# A nanobody against a BURP domain protein

A tryptophan on one of the target's helices lies among side chains from the nanobody's framework and all three of its binding loops (CDRs). The target is a BURP domain-containing protein from the Pentapetalae group of flowering plants, and the sequence shown may be a single domain of it.

Target sequence: MEMMMADALEECEWAPNAGKTKRCVGSIEDMIHFATSLLGRNITARSTESTAGSSHEVMLGTVKGINSRRVTKSVSCHQMLFPFLLYYCHSVPKVRVYEVDLLDPKTKVKINHGVAICHRDTSAWSATHWAFLALGSQPGLIEVCHWIFENDLTWTIAD

Starting nanobody: EVQLVESGGGLVQPGGSLRLSCAASGYFFRSFDMGWYRQAPGKGREFVAAIVDGGSTIYADSVKGRFTISRDNSKNTVYLQMNSLRAEDTAVYYCAAWYPWLPDRDYWGQGTQVTVSS

Modelled complex:
Amino acid sequence: MEMMMADALEECEWAPNAGKTKRCVGSIEDMIHFATSLLGRNITARSTESTAGSSHEVMLGTVKGINSRRVTKSVSCHQMLFPFLLYYCHSVPKVRVYEVDLLDPKTKVKINHGVAICHRDTSAWSATHWAFLALGSQPGLIEVCHWIFENDLTWTIAD
Amino acid sequence: EVQLVESGGGLVQPGGSLRLSCAASGYFFRSFDMGWYRQAPGKGREFVAAIVDGGSTIYADSVKGRFTISRDNSKNTVYLQMNSLRAEDTAVYYCAAWYPWLPDRDYWGQGTQVTVSS
Repeated sequence: MEMMMADALEECEWAPNAGKTKRCVGSIEDMIHFATSLLGRNITARSTESTAGSSHEVMLGTVKGINSRRVTKSVSCHQMLFPFLLYYCHSVPKVRVYEVDLLDPKTKVKINHGVAICHRDTSAWSATHWAFLALGSQPGLIEVCHWIFENDLTWTIAD
Repeated sequence: EVQLVESGGGLVQPGGSLRLSCAASGYFFRSFDMGWYRQAPGKGREFVAAIVDGGSTIYADSVKGRFTISRDNSKNTVYLQMNSLRAEDTAVYYCAAWYPWLPDRDYWGQGTQVTVSS
């Protein structure tokens, strides 16, 4: 517990990468304040819906790109392992955001709602990140996508 | 800081099996990706397998069908089940971890030796 708290607070103090802004917030009100300071007042929050909490195979259903699949700026907030509510929030200047139906592969019934973020600019990423080595590519040459997890929030300018 | 400790390496005959483990500690987000890399003497580090948070698995072509990556979230431990081992699988195997939203940082274990020899 004490070591985990120290690691969380240290990450909050770590300088962000060039062109990014971050802030750790302890309340939803402060999260909204941070998001509006970067995106303006007309914003929407999205999160991945989880009804089961198990990791098993899923099939992708309908995929909807928000903001007409335009590259946009987002603020993503990730819950830290901390005794009280604490989110690590950061700006992400060049992303596309998708909403995805997650289906049971056998029944084809929707079982979850997912949110995915695709990073257009991977030039500052570690060259040893699994995405580059698995795909035989390099930072800055490919777009890399990941899911927004349960209890995390992604803010974008509203459509 | 994330710390990774590998175990389970050793000497095994061709066609044999080993199971590697990697225990994570010092993490401060619940969600993170884990994977295995290996390095044979005189060669660069080679991707073996990854398991992303949410359970999706990715394998290098050279190990697909022979190796299985899995994760026990209650222990934050990732496993690599290695079957049908070949001489070319001889390497130091490294565990690695990443947070998806901190992709400029990677965390590495010290490595565990796997030797496949008659």

Numbering runs sequentially along each chain and follows no antibody scheme. That tryptophan is target Trp130, and the site extends from it to a group of strand and loop residues including His78, Tyr88 and Phe149. Each trial makes one or more replacements in the template, the best design so far. All structures and outcomes here come from computation, and none has been measured.

## Trial 1: p.Phe29Ile

This CDR1 replacement is predicted to be harmful. Phe29 rests against target His78, Gln79, Met80 and Tyr88, whereas isoleucine reaches only His78 and Met80. In CDR3, Trp101 also loses target Phe149, and Leu102 loses Tyr88. The broad ring probably fills this surface better than a short, branched chain. The starting design remains the template.

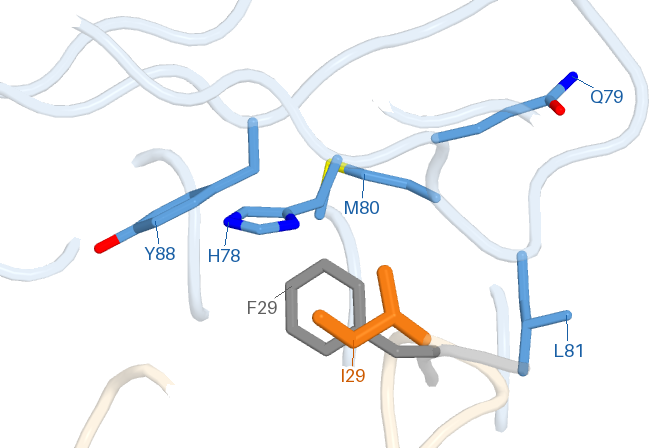
Close-up of p.Phe29Ile near target His78, Met80 and Tyr88, with the old side chain gray, the new one orange and target residues blue. Here and below, any dashes link polar atoms that lie close in one sampled model; a bond that most other predictions lack is treated as absent in the text.

## Trial 2: p.Ala50Gly

Glycine at this CDR2 position is predicted to be very harmful. The methyl group of Ala50 touches target Trp130, and glycine makes no lasting contact. Binder Phe47 now meets the indole ring, but Asp33 loses its hydrogen bond to that tryptophan. Removing even a methyl may loosen the pocket, and glycine may also make the backbone too flexible. Ala50 stays.

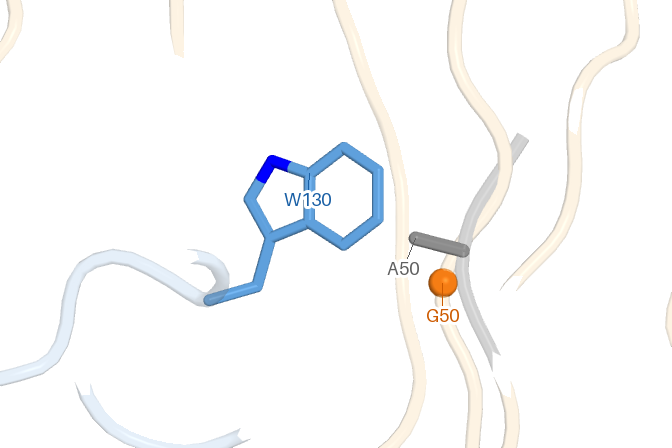
The p.Ala50Gly replacement beside target Trp130.

## Trial 3: p.Phe28Asp

The prediction for this CDR1 replacement is strongly harmful. Phe28 lies against target Asp7, Ala8, Glu11 and Met80, and its backbone hydrogen-bonds to that of Leu81. Aspartate touches only Leu81. Binder Tyr27 takes over some of the vacated surface, while Phe29 loses His78, Met80 and Tyr88. A carboxylate is probably a poor substitute for a ring beside acidic and nonpolar target residues. The template is unchanged.

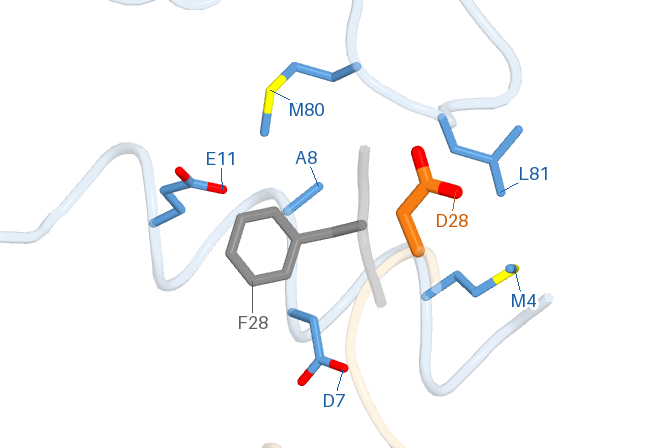
Position 28 in p.Phe28Asp, with target Asp7, Ala8, Glu11, Met80 and Leu81.

## Trial 4: p.Tyr27Ile/p.Ser31Leu/p.Asp104Tyr

Together, these replacements are predicted to be helpful. In CDR1, Tyr27 lay against target Leu81, while Ile27 only grazes Glu11. Ser31 touched target Phe149, and the larger Leu31 reaches His78 as well. In CDR3, position 104 trades a hydrogen bond to target Asn17 for nonpolar contact with Ala124 and Trp125.

The whole nanobody settles differently. Its Arg30 gains a salt bridge to target Asp152 and a hydrogen bond to the Gln79 backbone, and its Phe32 meets Trp14. Binder Glu1 and Phe28 give up their backbone hydrogen bonds, and Phe29 leaves His78. Added nonpolar contact may contribute, but no single replacement can take the credit. All three enter the new template.

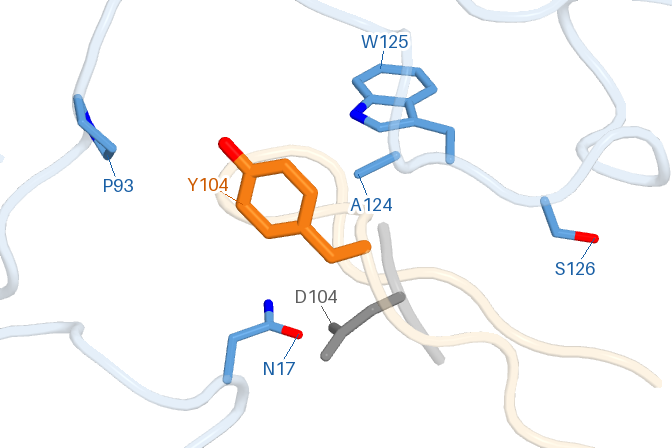
The p.Asp104Tyr replacement near target Asn17, Ala124 and Trp125.

## Trial 5: p.Ala50Asp

Aspartate in place of Ala50 in CDR2 is predicted to be severely harmful. Alanine touches target Trp130, but the variant cannot be placed reliably on the target, so its contacts are unknown. A larger, charged group would plausibly be crowded and cut off from water against the indole. Given the glycine result, this position seems to need a small nonpolar side chain. Alanine is retained.

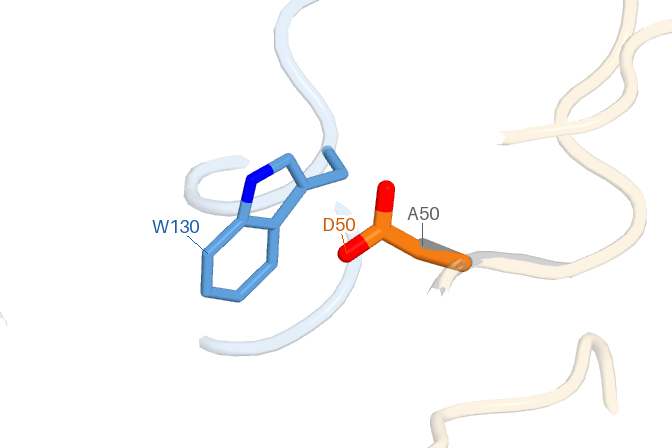
The p.Ala50Asp variant laid onto the earlier design's pose, beside target Trp130.

## Trial 6: p.Asp106Glu

Lengthening this CDR3 acid is predicted to be harmless, though it brings no gain. Asp106 hydrogen-bonds to target Ser126 and Thr128, while glutamate merely brushes Ser126. Binder Tyr99 also loses contact with target Pro16. These hydrogen bonds apparently add little, perhaps because water can satisfy the same groups. The template keeps Asp106.

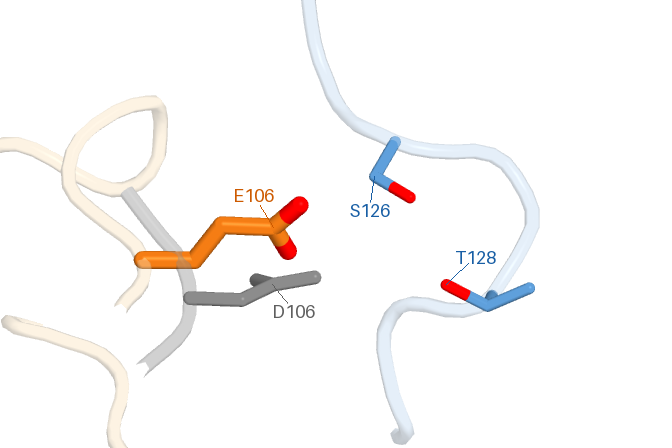
Close-up of p.Asp106Glu with target Ser126 and Thr128.

## Trial 7: p.Leu31Val

Shortening this CDR1 side chain is predicted to be very harmful. Leu31 spans target His78 and Phe149, and valine holds on to neither. The nanobody moves, breaking the salt bridge from its Arg30 to Asp152. Its Tyr99 gains target Tyr88 but loses Pro16 and a hydrogen bond to His78. Leucine's reach and shape probably help hold this binding arrangement, and it stays.

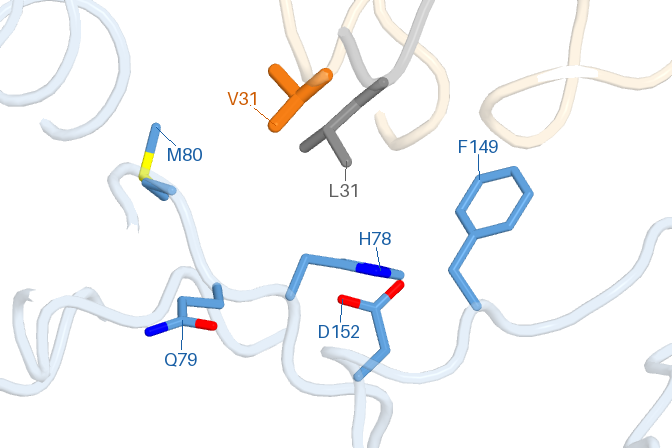
The p.Leu31Val replacement near target His78, Phe149 and Asp152.

## Trial 8: p.Pro103Ile

A strongly harmful effect is predicted for this CDR3 replacement. Pro103 sits against target His119 and Trp125, and isoleucine keeps only Trp125. The losses spread: binder Leu31 leaves Phe149, Tyr99 leaves Pro16, and Trp101 no longer hydrogen-bonds to Ser76. Proline restricts the backbone, so it may hold the loop in a shape that serves its neighbors. It is kept.

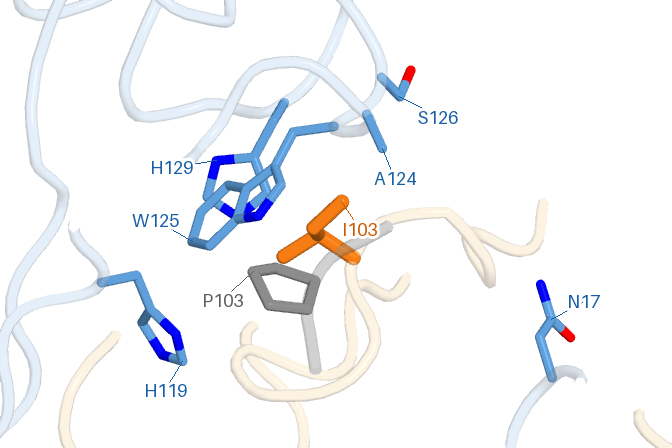
Position 103 in p.Pro103Ile, with target His119 and Trp125.

## Trial 9: p.Ile58Glu

This CDR2 replacement is predicted to be severely harmful. Ile58 covers target Trp130 and Ala134, and with glutamate no dependable binding arrangement emerges. As at position 50, the likely difficulty is a charge placed against the nonpolar face of this helix. Ile58 remains in the template.

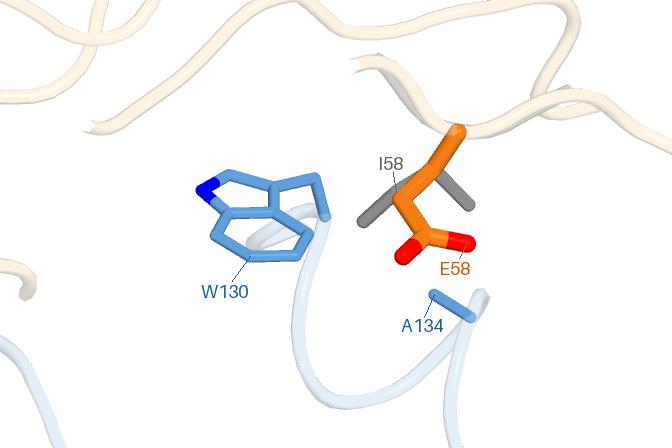
The p.Ile58Glu replacement beside target Trp130 and Ala134.

## Trial 10: p.Arg105Met

Methionine at this CDR3 position is predicted to be harmful. In the template, Arg105 only skims target Pro16, whereas methionine lies against Trp14, Pro16 and Asn17. Meanwhile binder Leu102 loses His90, and Asp106 loses its hydrogen bond to Ser126. The contacts do not clearly explain the result, but a gain at one residue evidently need not improve the whole. Arg105 stays.

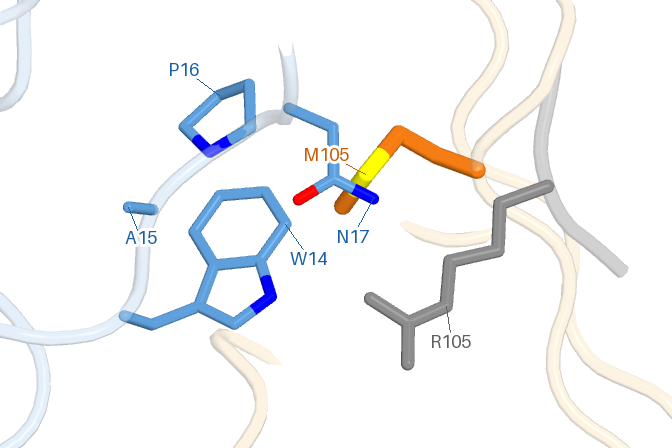
Close-up of p.Arg105Met with target Trp14, Pro16 and Asn17.

## Trial 11: p.Asp53Lys

Reversing this CDR2 charge is predicted to be very harmful. Asp53 fits against target His146 and Trp147 and hydrogen-bonds to the Trp147 backbone. The lysine variant's position on the target is too uncertain to interpret. A short carboxylate can accept a hydrogen bond from a backbone amide, which the long, positive lysine side chain cannot do, and this may be the cause. Aspartate is retained.

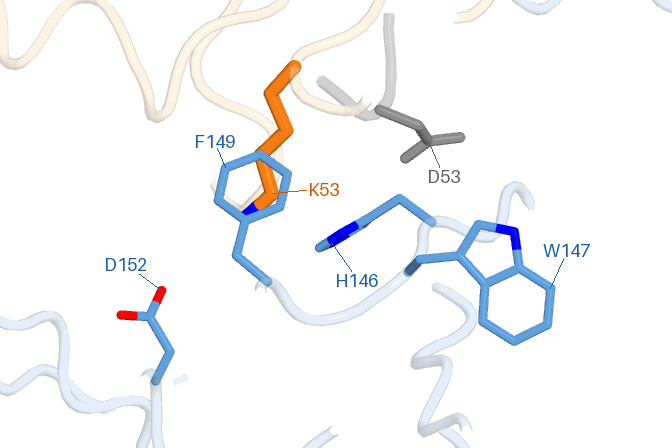
The p.Asp53Lys variant laid onto the earlier design's pose, near target His146 and Trp147.

## Trial 12: p.Leu31Met/p.Tyr99Phe/p.Pro103Phe

This combination is predicted to be strongly harmful. In CDR1, position 31 leaves target His78 and Phe149 for Met80. In CDR3, Tyr99 touched target Trp14, Pro16 and His90 and hydrogen-bonded to His78 and His90. Phenylalanine lacks its hydroxyl and rests on Tyr88 instead. Phe103 keeps proline's contacts with His119 and Trp125 and adds a backbone hydrogen bond to Ser126.

The nanobody is repositioned: its Phe28 gains target Met4, Asp7 and Ala8, but its Arg30 loses Gln79 and Asp152, and its Phe32 loses Trp14. The missing hydroxyl is one plausible cause, though the three effects cannot be separated. None is carried forward.

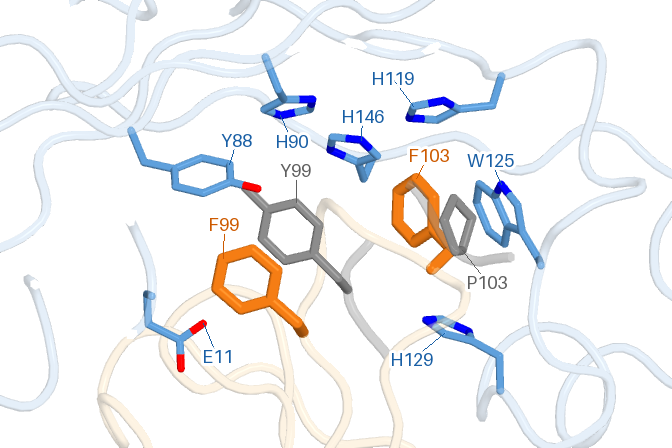
The p.Tyr99Phe/p.Pro103Phe replacements among target Tyr88, His90, His119 and Trp125.

## Trial 13: p.Trp101Leu

Leucine at this CDR3 position is predicted to be very harmful. Trp101 nestles among target His78, His90, Val92, His146, Ile148 and Phe149, and hydrogen-bonds to Ser76. Leucine retains only His90, Val92 and His146, while binder Tyr99 and Leu102 lose Pro16 and His90, respectively. The pocket seems to need both the bulk of the indole and its hydrogen-bond donor. Trp101 stays.

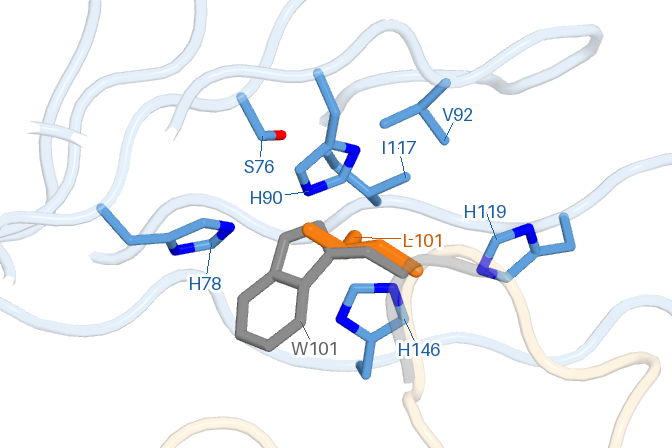
Position 101 in p.Trp101Leu, with target Ser76, His78, His90, Val92 and His146.

## Trial 14: p.Leu102Gly

Removing this CDR3 side chain is predicted to be harmful. Binder Leu102 rests on target Pro16 and His90, and glycine scarcely reaches His90. Binder Tyr104 and Arg105 pick up Ser126 and Trp14, but Asp53 loses its hydrogen bond to Trp147, and Tyr99 loses both Pro16 and its bond to His78. Lost nonpolar contact and a looser loop may both contribute. The template keeps leucine.

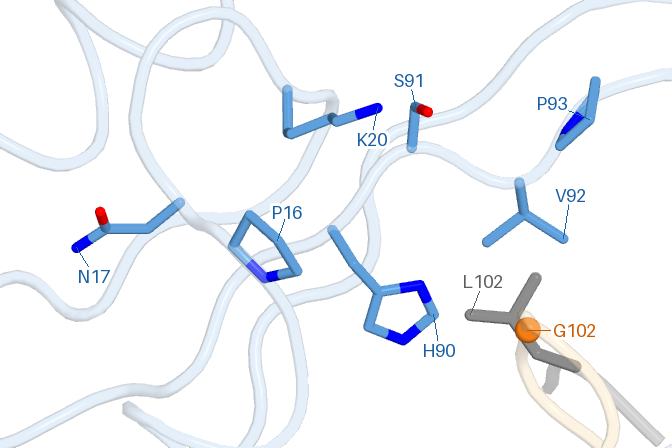
The p.Leu102Gly replacement near target Pro16 and His90.

## Trial 15: p.Gly54Trp

Tryptophan at this CDR2 position is predicted to be helpful. Gly54 hardly meets target Phe149, whereas Trp54 spreads over the target's Thr48, Leu102, Trp147, Ile148 and Phe149 and hydrogen-bonds to the Ile148 backbone. The only loss elsewhere is the contact between binder Tyr99 and Pro16, which also disappeared without harm in trial 6. The indole probably succeeds by covering a largely nonpolar patch that glycine left open. This variant becomes the template.

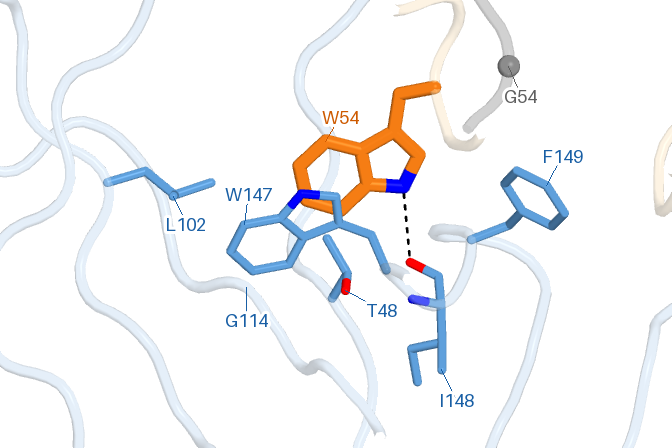
Close-up of p.Gly54Trp with target Thr48, Leu102, Trp147, Ile148 and Phe149.

## Trial 16: p.Ile27Glu/p.Arg30Gln/p.Asp53Glu

These replacements together are predicted to be severely harmful. In CDR1, position 27 moves from target Trp14 to Met4, and Gln30 loses arginine's links to Asp152 and the Gln79 backbone. In CDR2, Glu53 touches target Phe149 instead of His146 and Trp147, without the backbone hydrogen bond.

The nanobody sits differently, and new contacts, such as its Phe28 with target Leu81, come with losses for its Leu31, Phe32 and Phe47. The broken polar links are likely contributors, but no replacement can be singled out. The template stands.

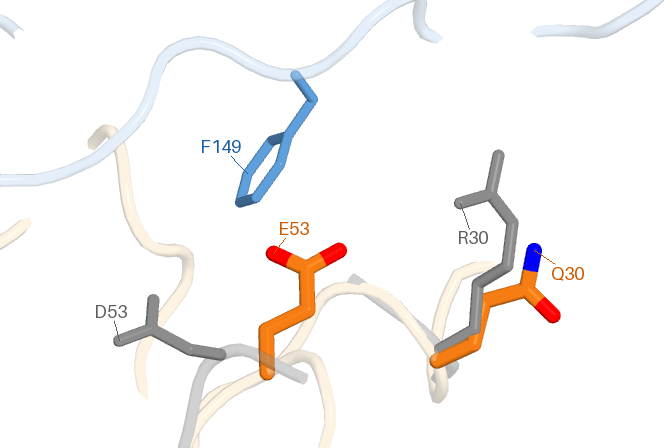
The p.Arg30Gln/p.Asp53Glu replacements with target Phe149, the old binder laid onto the new pose.

## What this target wants from a binder

The best design overall comes from trial 15 and carries p.Tyr27Ile/p.Ser31Leu/p.Gly54Trp/p.Asp104Tyr. It is predicted to improve on the start, with moderate confidence in the modelled interface.

Final nanobody: EVQLVESGGGLVQPGGSLRLSCAASGIFFRLFDMGWYRQAPGKGREFVAAIVDWGSTIYADSVKGRFTISRDNSKNTVYLQMNSLRAEDTAVYYCAAWYPWLPYRDYWGQGTQVTVSS

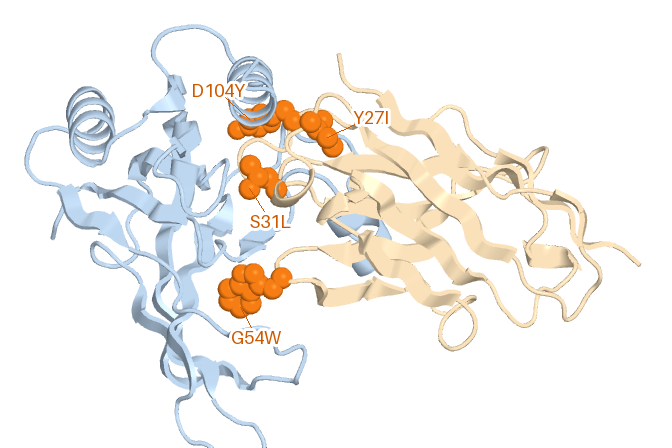
The whole final complex, with the target pale blue, the binder pale orange and side chains that differ from the start as orange spheres.

Around target Trp130, the predictions favor a close nonpolar fit, with a small alanine at binder position 50 and isoleucine at 58. Around target Ile148 and Phe149, they favor tryptophans at 54 and 101, each combining broad contact with a hydrogen bond, and leucine at 31 reaching across to His78.

The binder's Asp53 appears suited to the target Trp147 backbone, and its Leu102 and Pro103 seem to support CDR3. Binder Arg30 and Tyr99 make specific polar contacts, although neither was tested alone. Phenylalanines at 28 and 29 were preferred in the starting arrangement, while position 106 tolerates either acid.

The predictions argue against charges beside target Trp130, lysine at binder position 53, and smaller side chains where the fit is already close. They favor covering open nonpolar surface, provided the rest of the interface stays in place.